Client: How does a small protein hold on to a largely helical surface where greasy side chains lie among charged and polar ones? My target is a catalytic lytic transglycosylase from Marinobacter, possibly just one domain of it.

The target sequence: MLDLPPPPTVPDDAPQEVVHRLEQPTPLSMECLERVATRYQVHPVILSIVARVEGGWSGAKIENTNGTYDLGLMQINTIHLDFLSQHGITEKMLQNNDCISVGFAAWYIRNVTVNQTARDSMDYFRAIARYHSKNEPYRTRYAERLQAEFTEAFGKQNGGNQ

The starting minibinder, 93 residues long: MFLGFLKAMSVFYPEQNHETILELMKLFIKPMAPDMKISKEKLEKLEEIEEKMEEVEEDDDEEFDELFEEFDELLDEYDSEEVMAAIVGIDPN

In silico complex, binder last:
């Protein structure tokens, strides 16, 4: 079938001590970022741009108007918890474990972009924007924010980037 | 170009010492190398600069910054649109 790797997964038989350790504040190691980027074929800068636009932080839990919450560094919405619980991922893991937070975001980005023939970067970012909203105009506005961050990092710069 | 990458990555790594910057250099280049169409000669020069930077004394910011600027200048020879395309994986038109 589609040979996409699964999202971050904790084995069903993991000891309670392991689960508890994964729910503790865990900063994003460089090793994890490299592993996640390679596994899901998403450049680390894309992950940083999404993080910057979302405005999250390790341990964050921000309530939305519809009663859901955005969790952690990558602001993963709680609507995903039913799916992720099937992979052994708890709310506290998403909230506190930066590797798991970034890993899910990378998985999601790969899933929404893998079968698209993007004509330019904006097409790519509009695919990612489903992360935020499926509905216009919010999807396009989000994509424009991603594009702006990407352009700020790599847009035409003349003479050293100071 | 690389400076812009470092600024973007500050959301994850706000304190960027020499070791962190070197690790970020590797993360920047590794996913792009096949798609950037970097000549073998240029890729070797980038790797040589990186190796020299690894040998810089921990407190010698002046030498490190000089090599960093050399690295960044070599990368700036690429069209930013080509770099963007390599990063997002856009099919050639």
């Amino acid at each position: 079938m589609l040979d996409l790797p699964p999202p971050p997964t904790v084995p069903d038989d993991a000891p309670q001590e392991v689960v508890h350790r994964l729910e503790q504040p865990t900063p994003l190691s460089m090793e994890c970022l490299e592993r996640v980027a390679t596994r899901y074929q998403v450049h680390p800068v894309i992950l940083s741009i999404v993080a910057r636009v979302e405005g999250g932080w390790s341990g964050a839990k921000i309530e939305n108007t519809n009663g859901t919450y955005d969790l952690g560094l990558m602001q993963i919405n709680t609507i995903h918890l039913d799916f992720l619980s099937q992979h052994g991922i708890t709310e506290k893991m998403l909230q506190n474990n930066d590797c798991i937070s970034v890993g899910f975001a990378a998985w999601y980005i790969r899933n929404v972009t893998v079968n698209q023939t993007a004509r330019d970067s904006m097409d790519y970012f509009r695919a990612i924007a489903r992360y935020h909203s499926k509905n216009e105009p919010y999807r396009t506005r989000y994509a424009e924010r991603l594009q702006a961050e990407f352009t700020e990092a790599f847009g035409k710069q003349n003479g050293g980037n100071q | 170009m690389f400076l812009g990458f470092l600024k973007a990555m500050s959301v994850f790594y706000p304190e960027q010492n020499h070791e962190t910057i070197l690790e970020l250099m590797k993360l920047f280049i590794k996913p792009m190398a096949p798609d950037m169409k970097i000549s073998k000669e240029k890729l070797e020069k980038l790797e040589e600069i990186e190796e020299k930077m690894e040998e810089v004394e921990e407190d010698d910011d002046e030498e490190f910054d000089e090599l960093f600027e050399e690295f960044d200048e070599l990368l700036d020879e690429y069209d930013s649109e080509e770099v963007m395309a390599a990063i997002v994986g856009i099919d050639p038109n």

Consultant: It has to cover nonpolar surface without stranding polar groups away from water. Every structure and binding outcome here comes from a prediction, not a measurement. Each design edits the best one so far, the incumbent, and is compared with it.

Client: What does arginine in place of Leu24 do?

Consultant: It is predicted to diminish binding. Both side chains reach from the binder's second helix to the target's Met30, but a charged group is probably a poorer neighbour for methionine. Leucine stays.

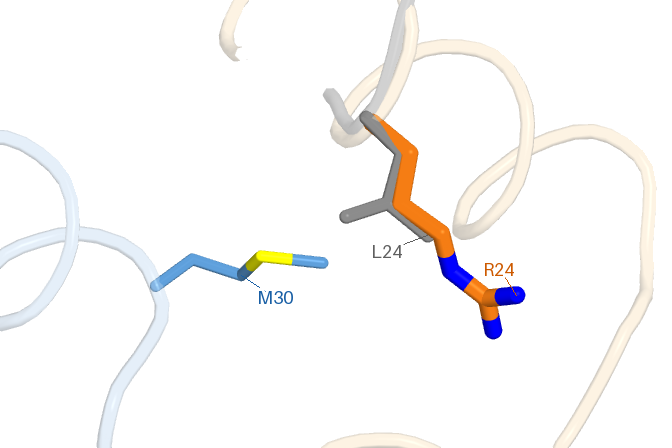
Arginine (orange) in place of Leu24 (gray), with the target's Met30 in blue. These views use one predicted model apiece and draw its polar contacts as dashes; only those that persist from model to model count as bonds in the text.

Client: And glutamate in place of Leu3, with asparagine in place of Met9?

Consultant: The modelled interface deteriorates sharply. Both sit in the binder's first helix, where position 3 has no lasting target contact either way. Met9 rests against the target's Pro44, whereas asparagine only grazes its Leu33 and Ser48. Lost nonpolar packing is a plausible cause, though the edits aren't separated.

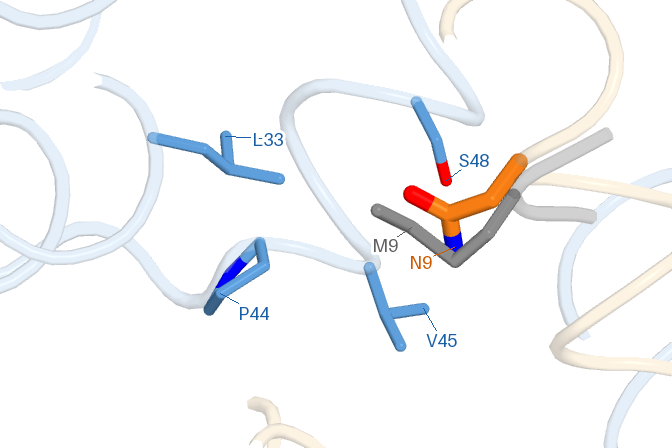
Asparagine in place of Met9, with target Leu33, Pro44, Val45 and Ser48.

Client: Methionine in place of Leu24, and phenylalanine in place of Ser80?

Consultant: Predicted binding is about level, so the incumbent stands. Methionine keeps the contact with target Met30. In the binder's fifth helix, Ser80 hardly reaches the target, while phenylalanine lies against its Phe150, Thr151, Phe154 and Gly155. The contacts don't explain why that extra packing brings no net gain.

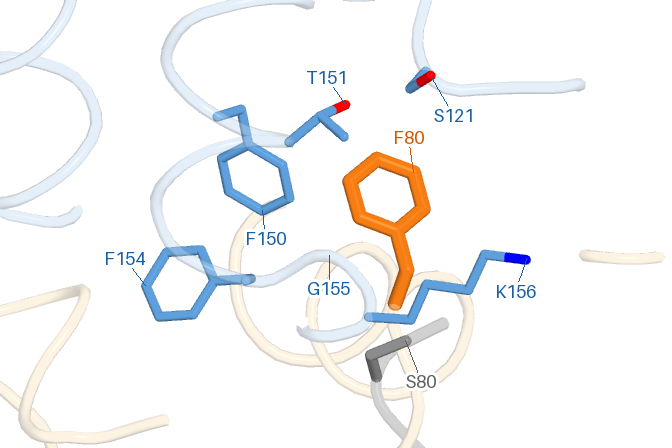
Phenylalanine in place of Ser80, with target Phe150, Thr151, Phe154 and Gly155.

Client: What about tyrosine in place of Phe12, plus glutamate in place of Leu24?

Consultant: That design is predicted to diminish binding greatly, and it cannot be placed reliably on the target. In the incumbent, Phe12 of the first helix occupies a mostly nonpolar pocket that includes target Leu28, Leu47, Ala51, Leu73 and Met74. Burying a hydroxyl there could be costly, but so could a charge beside target Met30.

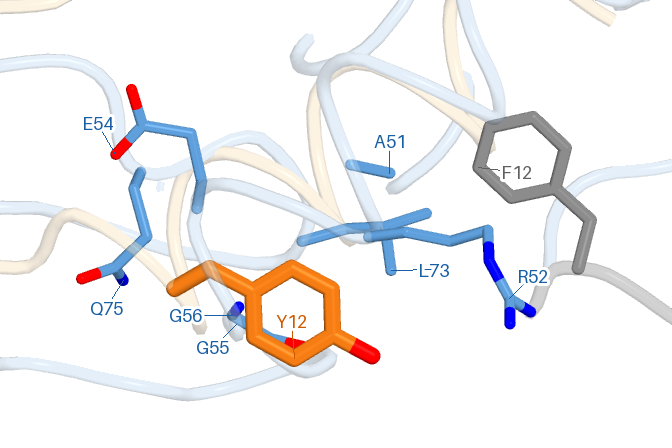
Tyrosine in place of Phe12, laid onto the incumbent's pose, with target Ala51, Arg52 and Leu73.

Client: Tyrosine in place of Ala8, and methionine in place of Val88?

Consultant: The modelled interface deteriorates severely, leaving no trustworthy arrangement. Ala8, in the binder's first helix, skims target Val45, Ser48 and Arg52, so a large ring may not fit. Val88, in the fifth, meets target Tyr124 and Phe150. Either edit could be responsible.

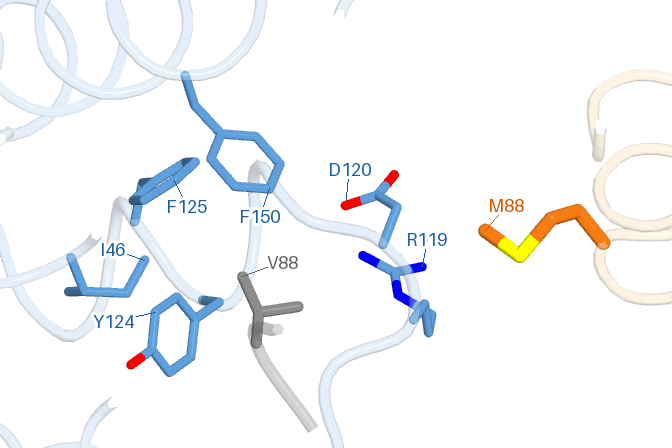
Methionine in place of Val88, laid onto the incumbent's pose, with target Ile46, Tyr124, Phe125 and Phe150.

Client: How about phenylalanine in place of Tyr13, with arginine in place of Glu23?

Consultant: Expected binding hardly moves, and neither is kept. The binder's loop residue Tyr13 hydrogen-bonds to the backbone of target Leu28 and Ser29. Phenylalanine gives that up but still covers target Leu28, Met30 and Leu33. Arginine, in the second helix, stays against target Met30 and adds salt bridges to its Glu31 and Glu34. Gains and losses may cancel, or both may be small.

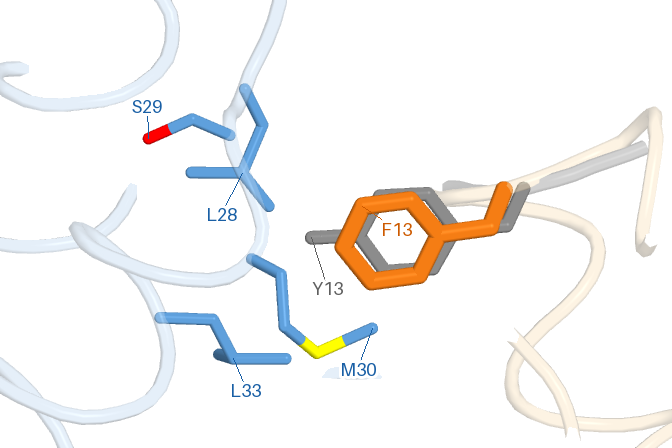
Phenylalanine in place of Tyr13, with target Leu28, Ser29, Met30 and Leu33.

Client: Asparagine in place of Gly4?

Consultant: The modelled interface is about as good as before. Glycine, in the first helix, only brushes target Ala153. Asparagine settles against it, apparently adding too little to matter, and the incumbent remains.

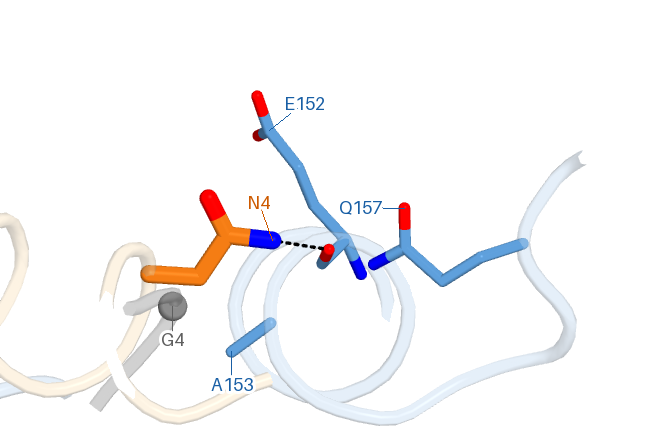
Asparagine in place of Gly4, with target Glu152, Ala153 and Gln157.

Client: Isoleucine in place of Leu27, together with methionine in place of Ile90?

Consultant: Predicted binding holds steady, so neither carries forward. Position 27, in the second helix, trades target Leu33, Glu34 and Pro44 for Met30. The binder's loop residue Ile90 leans on target Ala118 and Asp120, while methionine scarcely reaches Ala118. Those particular contacts seem to allow some latitude.

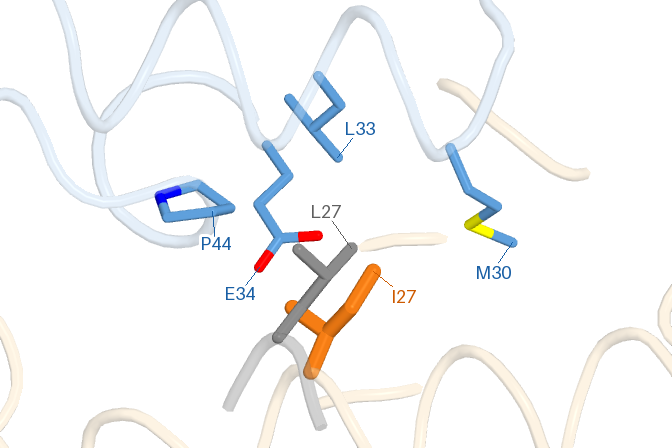
Isoleucine in place of Leu27, with target Met30, Leu33, Glu34 and Pro44.

Client: And glutamine in place of Glu23?

Consultant: There is no real change in predicted binding, and glutamate stays. Both touch target Met30, which suggests that this contact doesn't need the negative charge.

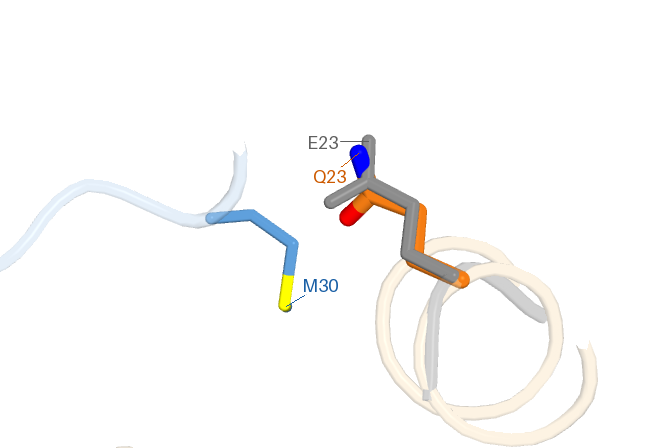
Glutamine in place of Glu23, with target Met30.

Client: Glutamine in place of Phe12, and tyrosine in place of Met84?

Consultant: The pair is predicted to diminish binding drastically, with no dependable placement of the binder. Glutamine probably fills the greasy pocket around binder Phe12 poorly. However, Met84 in the fifth helix lies against target Phe150 and Phe154, where a rigid tyrosine might also fit badly.

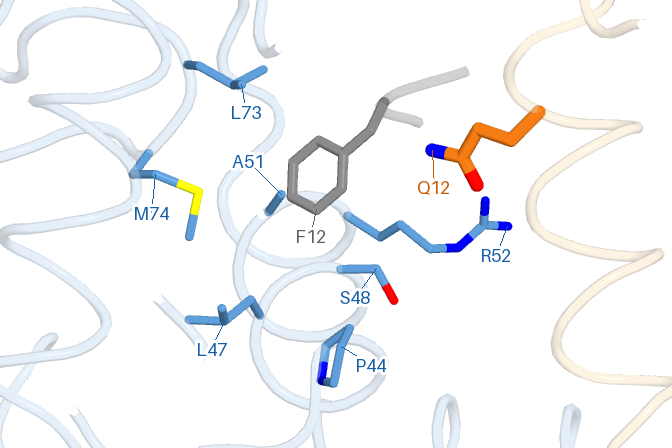
Glutamine in place of Phe12, laid onto the incumbent's pose, with target Leu47, Ala51, Leu73 and Met74.

Client: What of lysine in place of Leu3, with leucine in place of Val88?

Consultant: The modelled interface improves, and this design becomes the incumbent. Position 3 still makes no lasting contact. Leucine keeps valine's partners, target Tyr124 and Phe150, and extends to its Ile46, Ser121 and Phe125. Fuller packing of that mostly nonpolar patch is the likelier reason, though lysine may contribute.

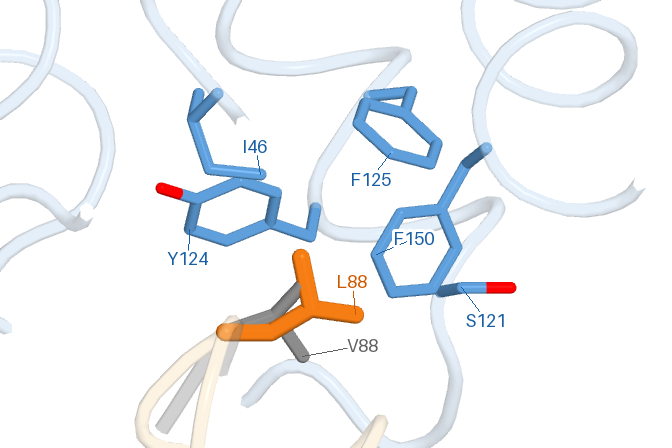
Leucine in place of Val88, with target Ile46, Ser121, Tyr124, Phe125 and Phe150.

Client: Glutamine in place of Met32?

Consultant: It is predicted to diminish binding and is dropped. Met32, in the second helix, lies against target His43, whereas glutamine merely grazes target Thr38. The binder's Phe5 and Phe28 also lose His43, including a backbone hydrogen bond from Phe28. Methionine may help seat this whole region.

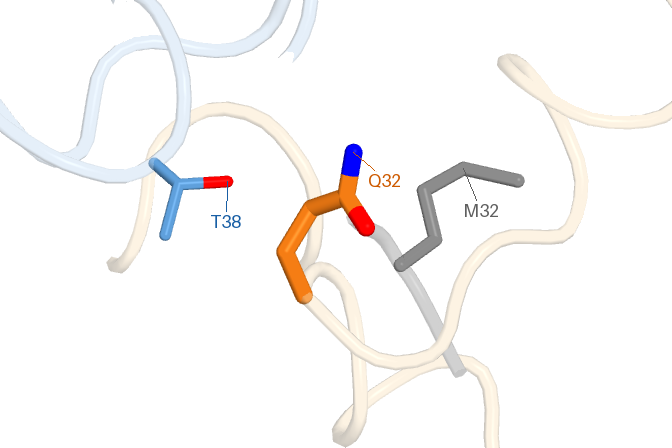
Glutamine in place of Met32, the old binder laid onto the new pose, with target Thr38.

Client: Threonine in place of Met1, plus leucine in place of Met84?

Consultant: The modelled interface deteriorates markedly. Both methionines cover target Phe154, and neither replacement does. Threonine, at the binder's tip, forms a backbone-to-backbone hydrogen bond with target Ala153, and leucine retains only target Phe150. Binder Leu88 also loses target Phe125. Uncovering Phe154 may be the cost, but I can't assign it to one edit.

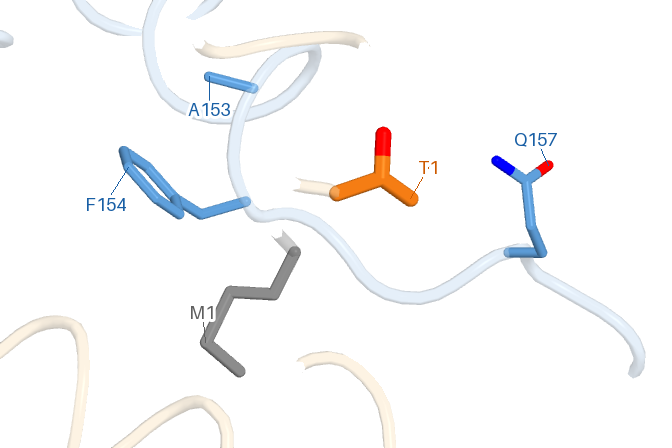
Threonine in place of Met1, with target Ala153, Phe154 and Gln157.

Client: Phenylalanine in place of Pro31?

Consultant: This edit is predicted to boost binding and joins the incumbent. Proline, in the second helix, meets only target His43. Phenylalanine spreads across target Glu34, Ala37, His43 and Pro44, and its backbone hydrogen-bonds to His43, although binder Phe5 and Phe28 lose that residue. Broader burial probably helps, and removing proline may also steady the helix.

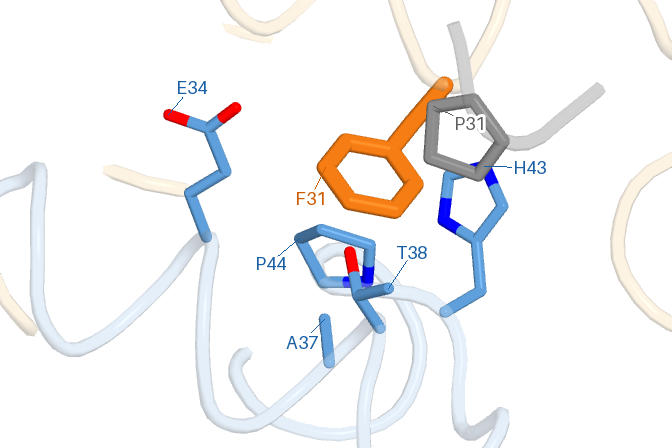
Phenylalanine in place of Pro31, with target Glu34, Ala37, His43 and Pro44.

Client: What about asparagine in place of Gly4, now with isoleucine in place of Leu24?

Consultant: The modelled interface improves, and both carry forward. Where glycine made only glancing contact, asparagine hydrogen-bonds to the backbone of target Ala153 and rests on its Phe154. Isoleucine keeps target Met30. Nearby, binder Ala8 gains a backbone hydrogen bond to target Arg52, while binder Lys7 loses target Glu152. Asparagine alone was neutral earlier, so the gain may come from isoleucine, the pairing or the changed background.

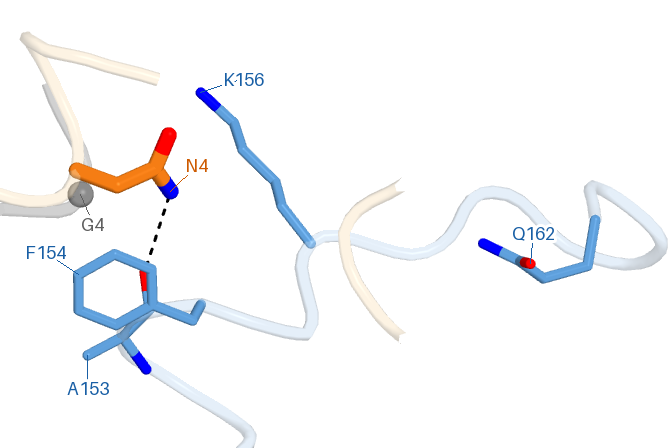
Asparagine in place of Gly4, with target Ala153, Phe154 and Lys156.

Client: Aspartate in place of Ser10, and serine in place of Tyr13?

Consultant: Expected binding is much the same, and the incumbent stands. In the first helix, aspartate turns Ser10's hydrogen bond with target Arg52 into a salt bridge. Serine at 13 gives up tyrosine's packing and hydrogen bonds, just brushing target Met30. The salt bridge may compensate, or Tyr13 may matter less than its contacts suggest.

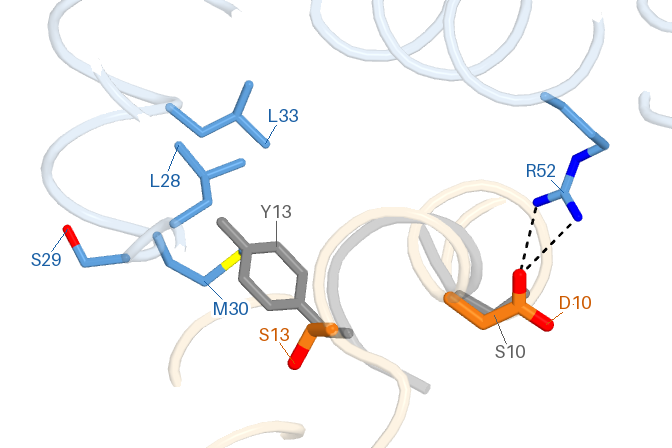
Serine in place of Tyr13 and aspartate in place of Ser10, with target Leu28, Met30, Leu33 and Arg52.

Client: Which design ranks highest overall?

Consultant: The one carrying Lys3, Asn4, Ile24, Phe31 and Leu88. Its predicted binding is far better than the starting design's, and its interface is modelled with confidence.

Its sequence: MFKNFLKAMSVFYPEQNHETILEIMKLFIKFMAPDMKISKEKLEKLEEIEEKMEEVEEDDDEEFDELFEEFDELLDEYDSEEVMAAILGIDPN

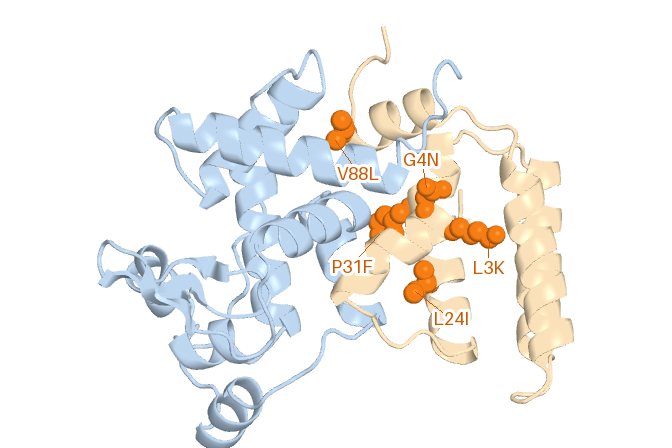
The whole final complex, target pale blue and binder pale orange, with side chains that differ from the start as orange spheres.

Client: So what does this target want from a binder?

Consultant: The predictions favor well-fitted nonpolar side chains. On the binder, that means phenylalanine at 12 for the pocket around target Leu47 and Leu73, phenylalanine at 31 and methionine at 32 near target His43, and leucine at 88 against target Tyr124 and Phe150. They also favor keeping methionines at 1 and 84 over target Phe154, methionine at 9 on target Pro44, and a nonpolar residue such as isoleucine at 24. Several of these preferences rest on paired edits.

Polar groups fit where they find partners, as binder Asn4 does at target Ala153, and binder positions 13 and 23 appear tolerant. The predictions argue against charge at 24 and glutamine at 32 and, less certainly because other edits came along, against polar groups at 9 or 12 and bulky rings at 8 or 84.